# Designing a minibinder for an Rrf2 family protein

The target is an Rrf2 family protein from Lactobacillaceae.

Target sequence: MKYSLQFSDALHILVYLKMFEENEGITSQQIADSVNTNPTRIRRIMGKLKKAGLICSRSGVANPSLAKSVDEITFLSVYQALDEPQRVIPIDENTNPECPVGRNIKRALAIEYDQLDQVVKQQLAKMTLADLMAKL

Starting binder sequence: SSEEARMLEEAASKLVRRLRAAGSVSEEDRLKIRTAARLALRVAAAEIGEEVEIEEENEEDMLDDIEDAIERIPNSEVRDQLERHLRPLRELMQ

Backbone model:
Amino acid sequence: MKYSLQFSDALHILVYLKMFEENEGITSQQIADSVNTNPTRIRRIMGKLKKAGLICSRSGVANPSLAKSVDEITFLSVYQALDEPQRVIPIDENTNPECPVGRNIKRALAIEYDQLDQVVKQQLAKMTLADLMAKL
Amino acid sequence: SSEEARMLEEAASKLVRRLRAAGSVSEEDRLKIRTAARLALRVAAAEIGEEVEIEEENEEDMLDDIEDAIERIPNSEVRDQLERHLRPLRELMQ
Repeated sequence: MKYSLQFSDALHILVYLKMFEENEGITSQQIADSVNTNPTRIRRIMGKLKKAGLICSRSGVANPSLAKSVDEITFLSVYQALDEPQRVIPIDENTNPECPVGRNIKRALAIEYDQLDQVVKQQLAKMTLADLMAKL
Repeated sequence: SSEEARMLEEAASKLVRRLRAAGSVSEEDRLKIRTAARLALRVAAAEIGEEVEIEEENEEDMLDDIEDAIERIPNSEVRDQLERHLRPLRELMQ
């Protein structure tokens, strides 16, 4: 649930950083105002983006920037930076192991859902920050 | 809102200075200019109180439609501010 909002907010942060990159001193508070959240949450998301190599910051100055061009930043790379769940449609992990169906249904569903998850990943890899910006 | 228009104008003036100093406009910079123009359209639509349709395929026609929308803004301060935002960006795309 919260992971889907985190993905939206991460993309928002990246677009904000790009659109206002000419400004000196983009603060987490300014970004938080745009996203309509608090700056601690913004810093947490930006930490994940930085760890993934999608943004970088200058030493001792609140002036983060994109580490890659907007054509190189894919939705997949942002999604993976956030440790989002890998499965699009969740599988109930707590089925009854004393029933032959309950014991085996998770594995069977995973086989079917892996195909779906692969299609989603393939699509996310084609979508770029540039594509998102073009739709604003 | 006038705050949105001010944010757009400030960012645009800085971009214009950089691009003029560089003497060239990259494809990424062209995307930024188009994005800035579209955001100005969103401000204009909010000021007018209705959605505004624009040409999406032809860049020059799109920019013409956005300028027409800006002229429809009732608040002259917002209108003038957005015109100052868009005009120099558009000249750079020539």

Every structure and outcome here is computed, and none has been measured.

## The binder's first two helices

Problem: What happens when the binder changes leucine 15 to valine and arginine 18 to lysine in helix 1, and leucine 31 to tyrosine in helix 2?

Solution: The variant ranks far lower than the starting design, which remains the template for further edits. Originally, Leu15 and Arg18 touch target Glu22, the arginine forming a salt bridge, while Leu31 rests against target Ala130, Met133 and Ala134. The variant has no reliable placement. Tyrosine may crowd that nonpolar patch, but no edit can be singled out.

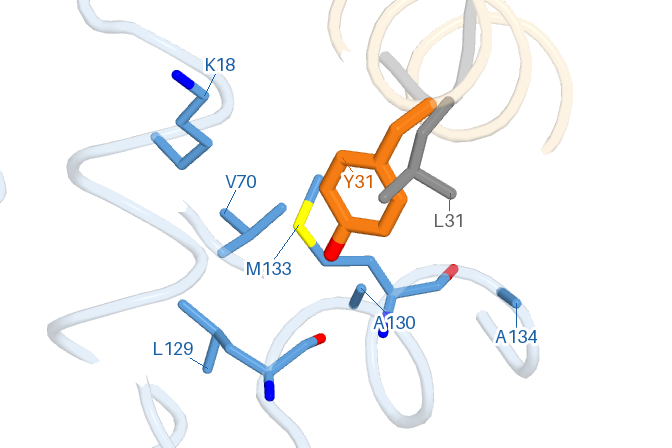
Leucine 31 (gray) to tyrosine (orange), overlaid on the template's pose, with target residues including Ala130, Met133 and Ala134 in blue. The close-ups each come from a single predicted structure, whose polar contacts are dashed; a bond that most other predictions lack is treated as absent in the text.

Problem: How does the binder respond to methionine 7 to serine in helix 1, with arginine 38 to alanine and arginine 42 to glutamate in helix 2?

Solution: These edits are predicted to destabilize the complex severely. In the template, Met7 lies against target Phe20, Arg38 hydrogen-bonds to the backbone of target Ala134 and Leu136, and Arg42 grazes target Lys135 and Leu136. Shorter side chains at 7 and 38 probably forfeit both packing and hydrogen bonds, and no convincing pose emerges.

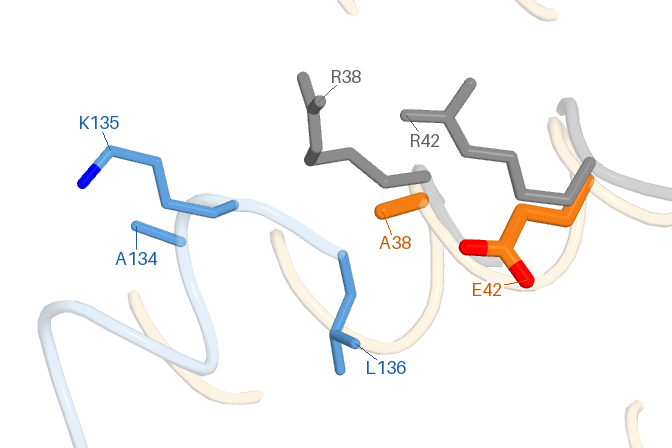
Arginine 38 to alanine and arginine 42 to glutamate, overlaid on the template's pose beside target Ala134, Lys135 and Leu136.

Problem: What does aspartate 80 to serine do in the binder's helix 4?

Solution: The ranking is essentially unchanged, and the template stays. Neither residue keeps a contact with the target, so this negative charge appears dispensable.

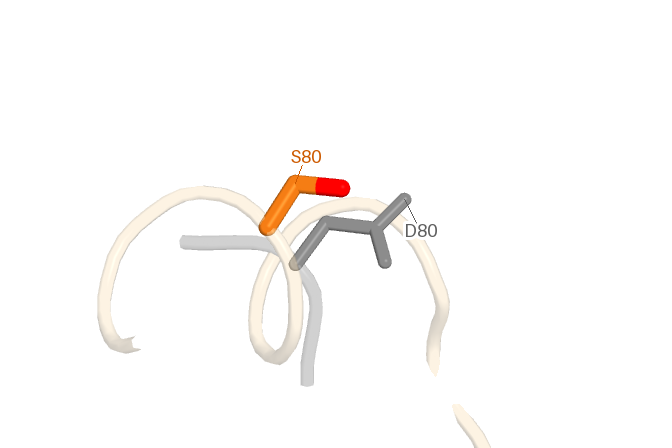
Aspartate 80 to serine, with no target residue close enough to draw.

Problem: And glutamate 3 to arginine, early in the binder's helix 1?

Solution: This variant ranks about level with the template and is not kept. The charge reverses, but neither side chain steadily engages the target.

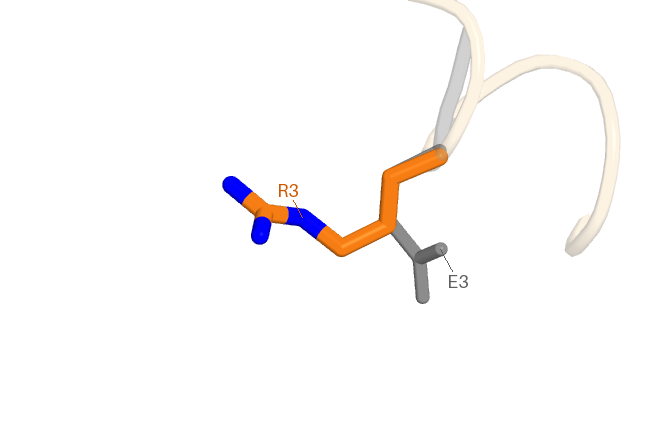
Glutamate 3 to arginine, with no target residue in view.

## Around binder position 28

Problem: What follows from alanine 11 to arginine in helix 1, plus glutamate 28 to aspartate and alanine 36 to valine in helix 2?

Solution: The ranking falls steeply, and the binder's placement becomes uncertain. The template's Ala11 sits against target Phe20, and its Ala36 brushes target Met19. Its Glu28 forms a salt bridge with target Lys18 and a hydrogen bond to the backbone of target Val70. Aspartate may be too short, or arginine too bulky; the variant cannot separate these possibilities.

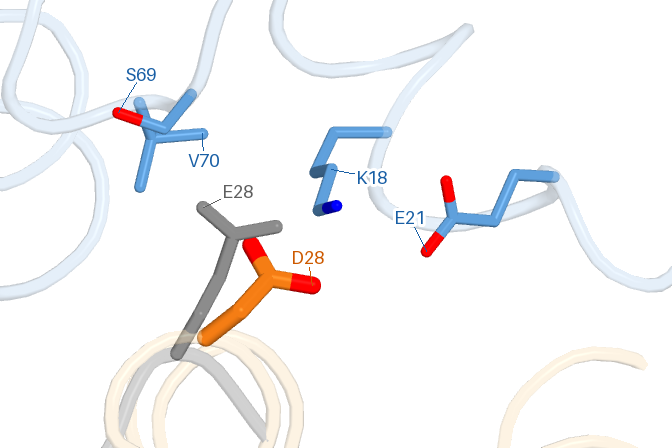
Glutamate 28 to aspartate, superimposed on the template's pose near target Lys18, Glu21, Ser69 and Val70.

Problem: How does glutamate 28 to tyrosine fare alone?

Solution: It ranks far lower, with no dependable pose. Tyrosine has no negative charge to pair with target Lys18, and its ring may fit poorly beside target Val70. Because the edit stands alone, it points directly to the importance of this position.

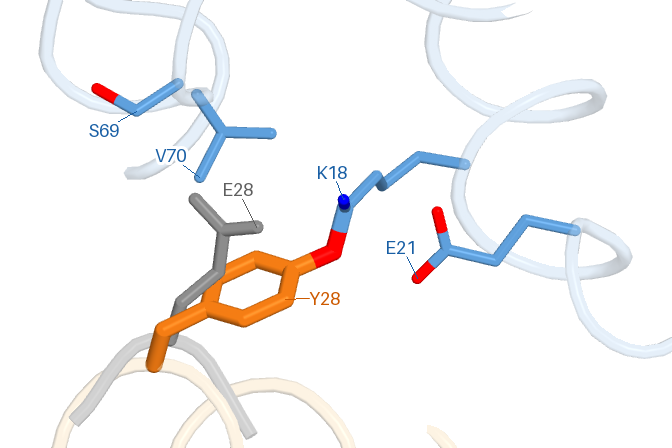
Glutamate 28 to tyrosine beside target Lys18, Glu21, Ser69 and Val70.

Problem: What if helix 2 takes glutamate 28 to histidine, alanine 36 to arginine and arginine 38 to proline?

Solution: The prediction is a much less stable complex, with no clear arrangement. Mostly neutral histidine is unlikely to preserve the salt bridge to target Lys18, and arginine brings charge near target Met19. Proline cannot donate Arg38's hydrogen bonds and tends to disrupt helices. Any of these could contribute.

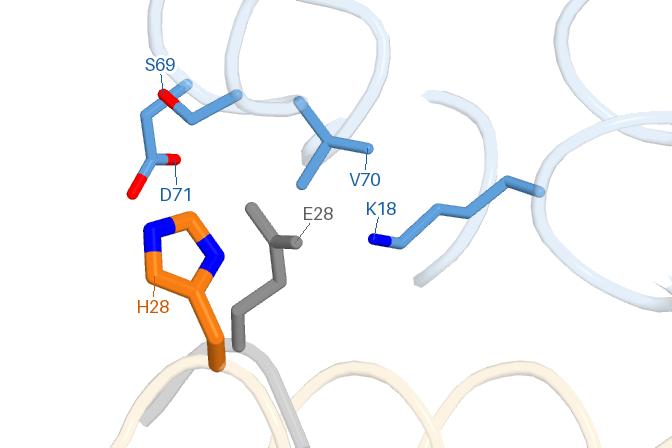
Glutamate 28 to histidine, placed on the template's pose near target Lys18, Ser69, Val70 and Asp71.

## Binder positions 18 and 31

Problem: What is the effect of arginine 18 to isoleucine in helix 1?

Solution: This edit is predicted to destabilize the complex greatly. Arg18 lies along target Glu22 and pairs with its negative charge. Isoleucine is shorter and uncharged, so losing that salt bridge plausibly explains why the variant cannot be placed with confidence.

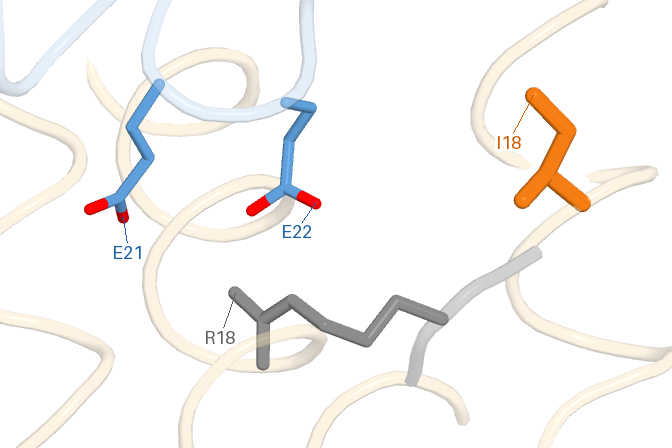
Arginine 18 to isoleucine, overlaid on the template's pose beside target Glu21 and Glu22.

Problem: Where does leucine 31 to valine, in helix 2, leave the binder?

Solution: Far lower in the ranking, and without a trustworthy pose. Valine is still hydrophobic, but it is shorter and branches closer to the backbone. It probably cannot cover target Ala130, Met133 and Ala134 as leucine does, and it is also less suited to a helix.

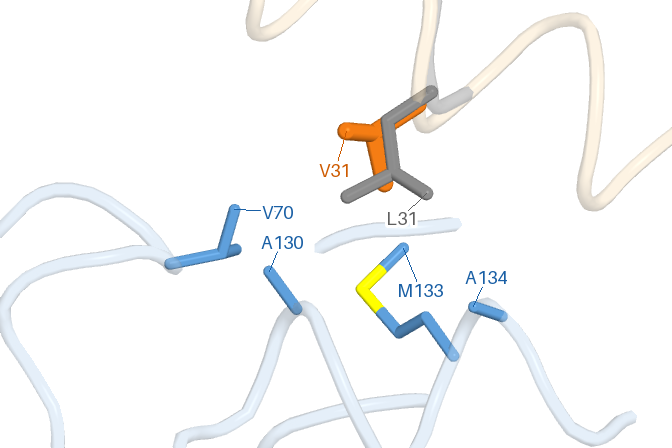
Leucine 31 to valine beside target Val70, Ala130, Met133 and Ala134.

Problem: What about lysine 14 to serine, leucine 15 to isoleucine and leucine 31 to threonine together?

Solution: The variant ranks far below the template, and its docking is unresolved. Lys14 and Leu15 originally lean on target Glu22. Threonine has roughly valine's shape and would bring a hydroxyl to Leu31's nonpolar patch, making it a reasonable suspect, although the helix 1 edits may also matter.

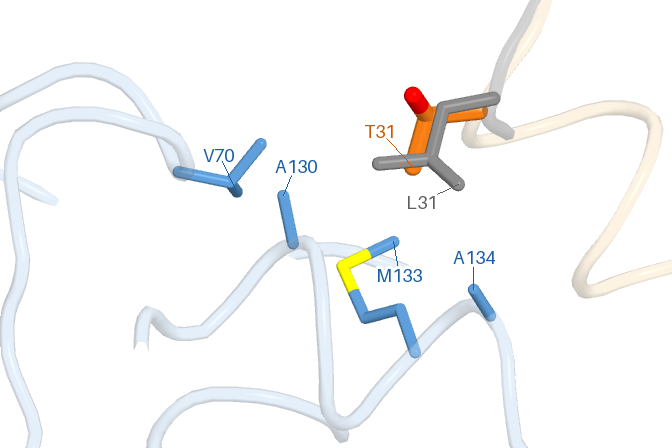
Leucine 31 to threonine, superimposed on the template's pose near target Val70, Ala130, Met133 and Ala134.

## Further along binder helix 2

Problem: How does alanine 36 to phenylalanine affect the complex?

Solution: It is predicted to stabilize the complex, and the variant becomes the template. Alanine hardly reaches target Met19, whereas phenylalanine packs against it. Aromatic rings suit methionine's flexible, sulfur-containing side chain, which likely explains the gain. Elsewhere, binder Lys32 gains a hydrogen bond to the backbone of target Lys18, while binder Leu15 loses touch with target Glu22.

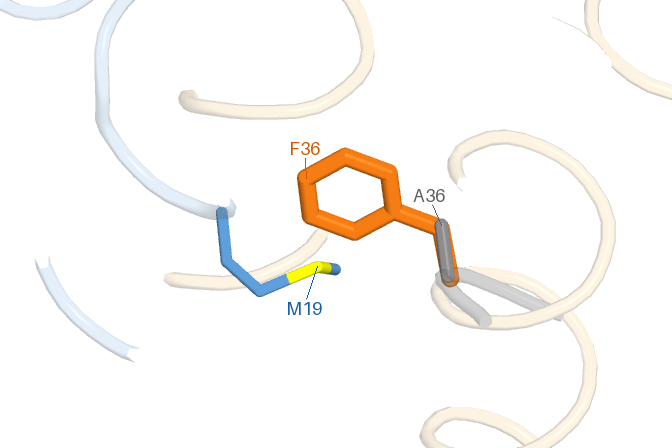
Alanine 36 to phenylalanine beside target Met19.

Problem: What comes of glutamate 47 to aspartate in the same helix?

Solution: The variant ranks higher, so Asp47 joins Phe36 in the template. Neither acid holds a target contact, leaving no direct explanation. The differences lie elsewhere: binder Leu8 meets target Phe20, and target Asn23 gains packing from binder Glu10 and a hydrogen bond from the backbone of binder Met7. The new hydrogen bond from binder Lys32 disappears.

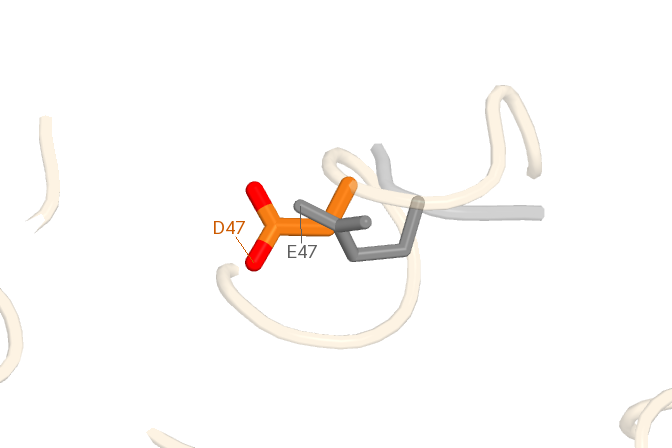
Glutamate 47 to aspartate, with no target residue near enough to show.

## Binder helix 1 and the surrounding fold

Problem: How does the template respond to leucine 15 to phenylalanine?

Solution: The variant ranks lower and is set aside. Leu15 touches target Glu22 in this template, and so does the ring. Binder Arg18 gains a salt bridge to target Glu21, among other new contacts, but binder Leu8 and Leu39 separate from target Phe20 and Leu136, respectively. The lost hydrophobic packing may outweigh the gains.

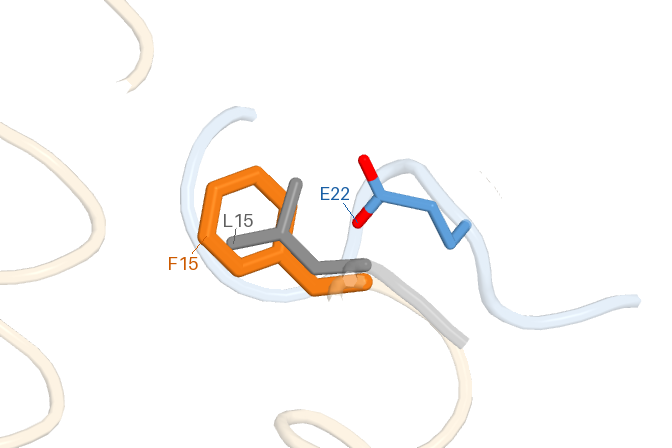
Leucine 15 to phenylalanine beside target Glu22.

Problem: What does methionine 93 to valine do in the binder's helix 4?

Solution: It is predicted to destabilize the complex, so Met93 stays. Neither residue has a lasting target contact to explain this. Valine's weaker preference for helices could affect the binder's own fold.

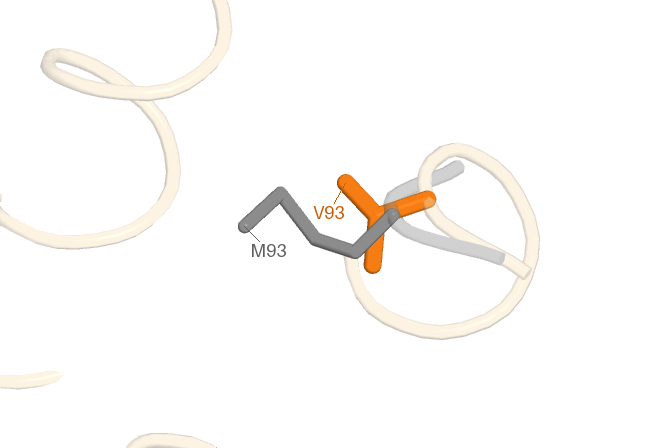
Methionine 93 to valine, with no target residue in range.

Problem: What results from lysine 14 to histidine in helix 1, with arginine 38 to isoleucine and leucine 39 to isoleucine in helix 2?

Solution: The combination ranks much lower. His14 keeps lysine's contact with target Glu22, but the hold on target Leu136 erodes. Ile38 only skims it, lacking arginine's hydrogen bond to its backbone. Ile39 gives up leucine's packing there and just grazes target Met19, and binder Arg42 also loses contact with Leu136. These losses are a likely cause, though no edit is isolated.

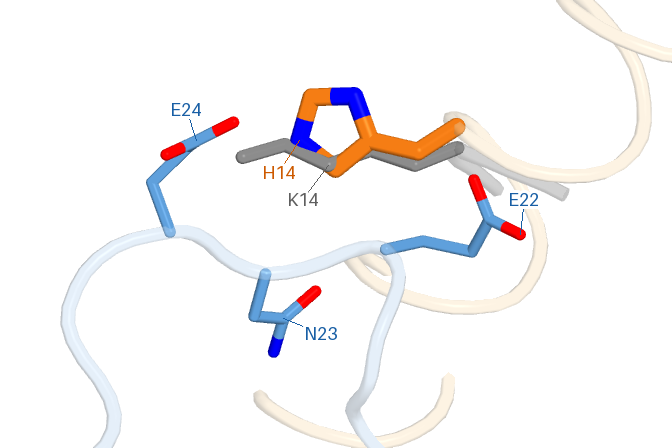
Lysine 14 to histidine beside target Glu22, Asn23 and Glu24.

Problem: How do glutamate 9 to glycine and leucine 15 to phenylalanine in helix 1 fare with isoleucine 73 to valine in a binder loop?

Solution: Together they rank higher, and all three enter the template. Position 15 still meets target Glu22, while positions 9 and 73 have no persistent target contact before or after. Binder Lys14 now reaches target Asn23, binder Arg18 pairs with target Glu21, and binder Glu28 touches target Ser69. Binder Met7 and Leu8 leave target Phe20, and Met7 loses its hydrogen bond.

Phe15 alone ranks lower with some of the same new contacts, so the gain appears to depend on one or both companion edits. The contacts do not reveal how.

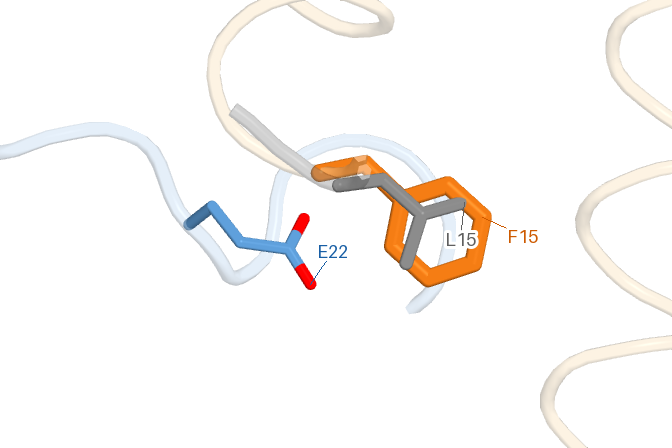
Leucine 15 to phenylalanine in the combined variant, beside target Glu22.

Problem: What happens with glutamate 71 to lysine in the binder's helix 3?

Solution: Predicted stability stays about the same, and Glu71 is retained. Neither side chain settles against the target, which probably explains why reversing the charge matters little.

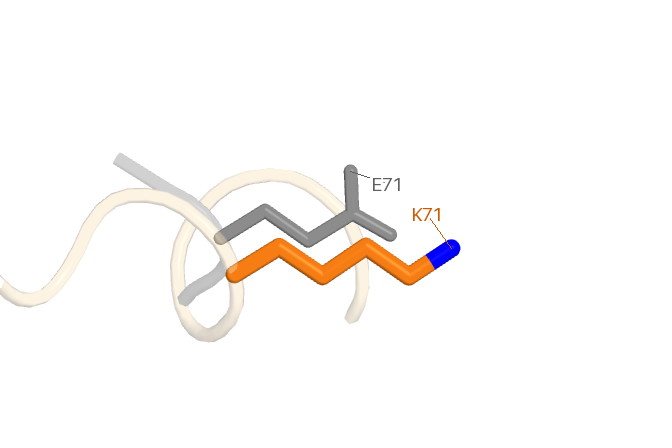
Glutamate 71 to lysine, with no target residue nearby.

Problem: How does glutamate 91 to alanine, in the binder's helix 4, compare?

Solution: It ranks alongside the template and is not adopted. With no sustained target contact from either residue, trimming the side chain seems to leave the interface undisturbed.

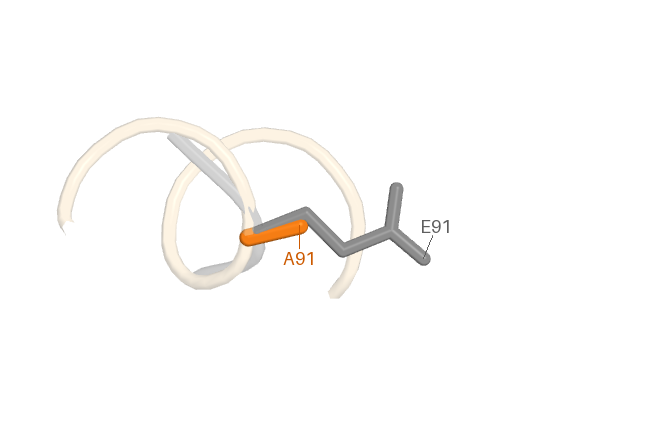
Glutamate 91 to alanine, with no target residue close enough to appear.

## The whole interface

The best design ranks far higher than the start and has a confidently predicted interface. It carries glutamate 9 to glycine, leucine 15 to phenylalanine, alanine 36 to phenylalanine, glutamate 47 to aspartate and isoleucine 73 to valine.

Final binder sequence: SSEEARMLGEAASKFVRRLRAAGSVSEEDRLKIRTFARLALRVAAADIGEEVEIEEENEEDMLDDIEDAIERVPNSEVRDQLERHLRPLRELMQ

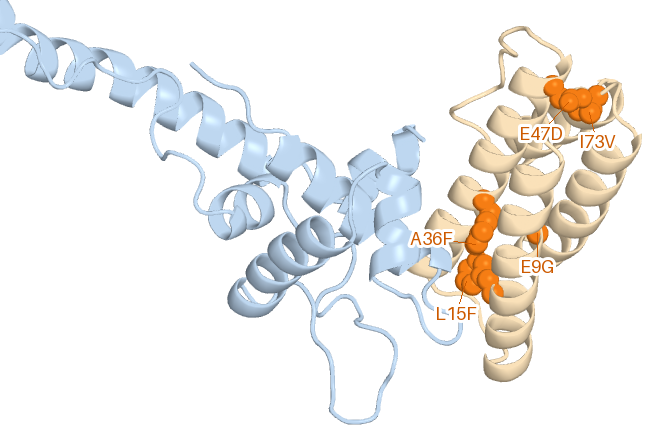
The final complex, with the target pale blue, the binder pale orange and side chains that differ from the start as orange spheres.

The predictions favor hydrophobic packing along binder helix 2, bordered by long, charged side chains. Single edits give the clearest support to four binder residues: Leu31 against target Ala130, Met133 and Ala134; aromatic Phe36 against target Met19; acidic Glu28 at target Lys18 and the Val70 backbone; and basic Arg18 at target Glu22, with Glu21 also in reach.

Other roles rest on combined edits or modelled contacts alone. Binder Lys32 pairs with target Glu21 and Glu22, binder Thr35 lies against target Met19 and Leu136, and binder Arg38 hydrogen-bonds to the backbone of that same leucine. On helix 1, small Ala11 meets target Phe20, while Lys14 and Phe15 touch target Glu22.

The predictions disfavor replacing the charges at binder positions 18 and 28, shortening Leu31, or putting valine at 93, and every variant that replaces Arg38 ranks far lower, though always alongside other edits. They favor Phe15 only in the company of Gly9 and Val73, and Asp47 without any direct contact, so residues outside the interface deserve attention too.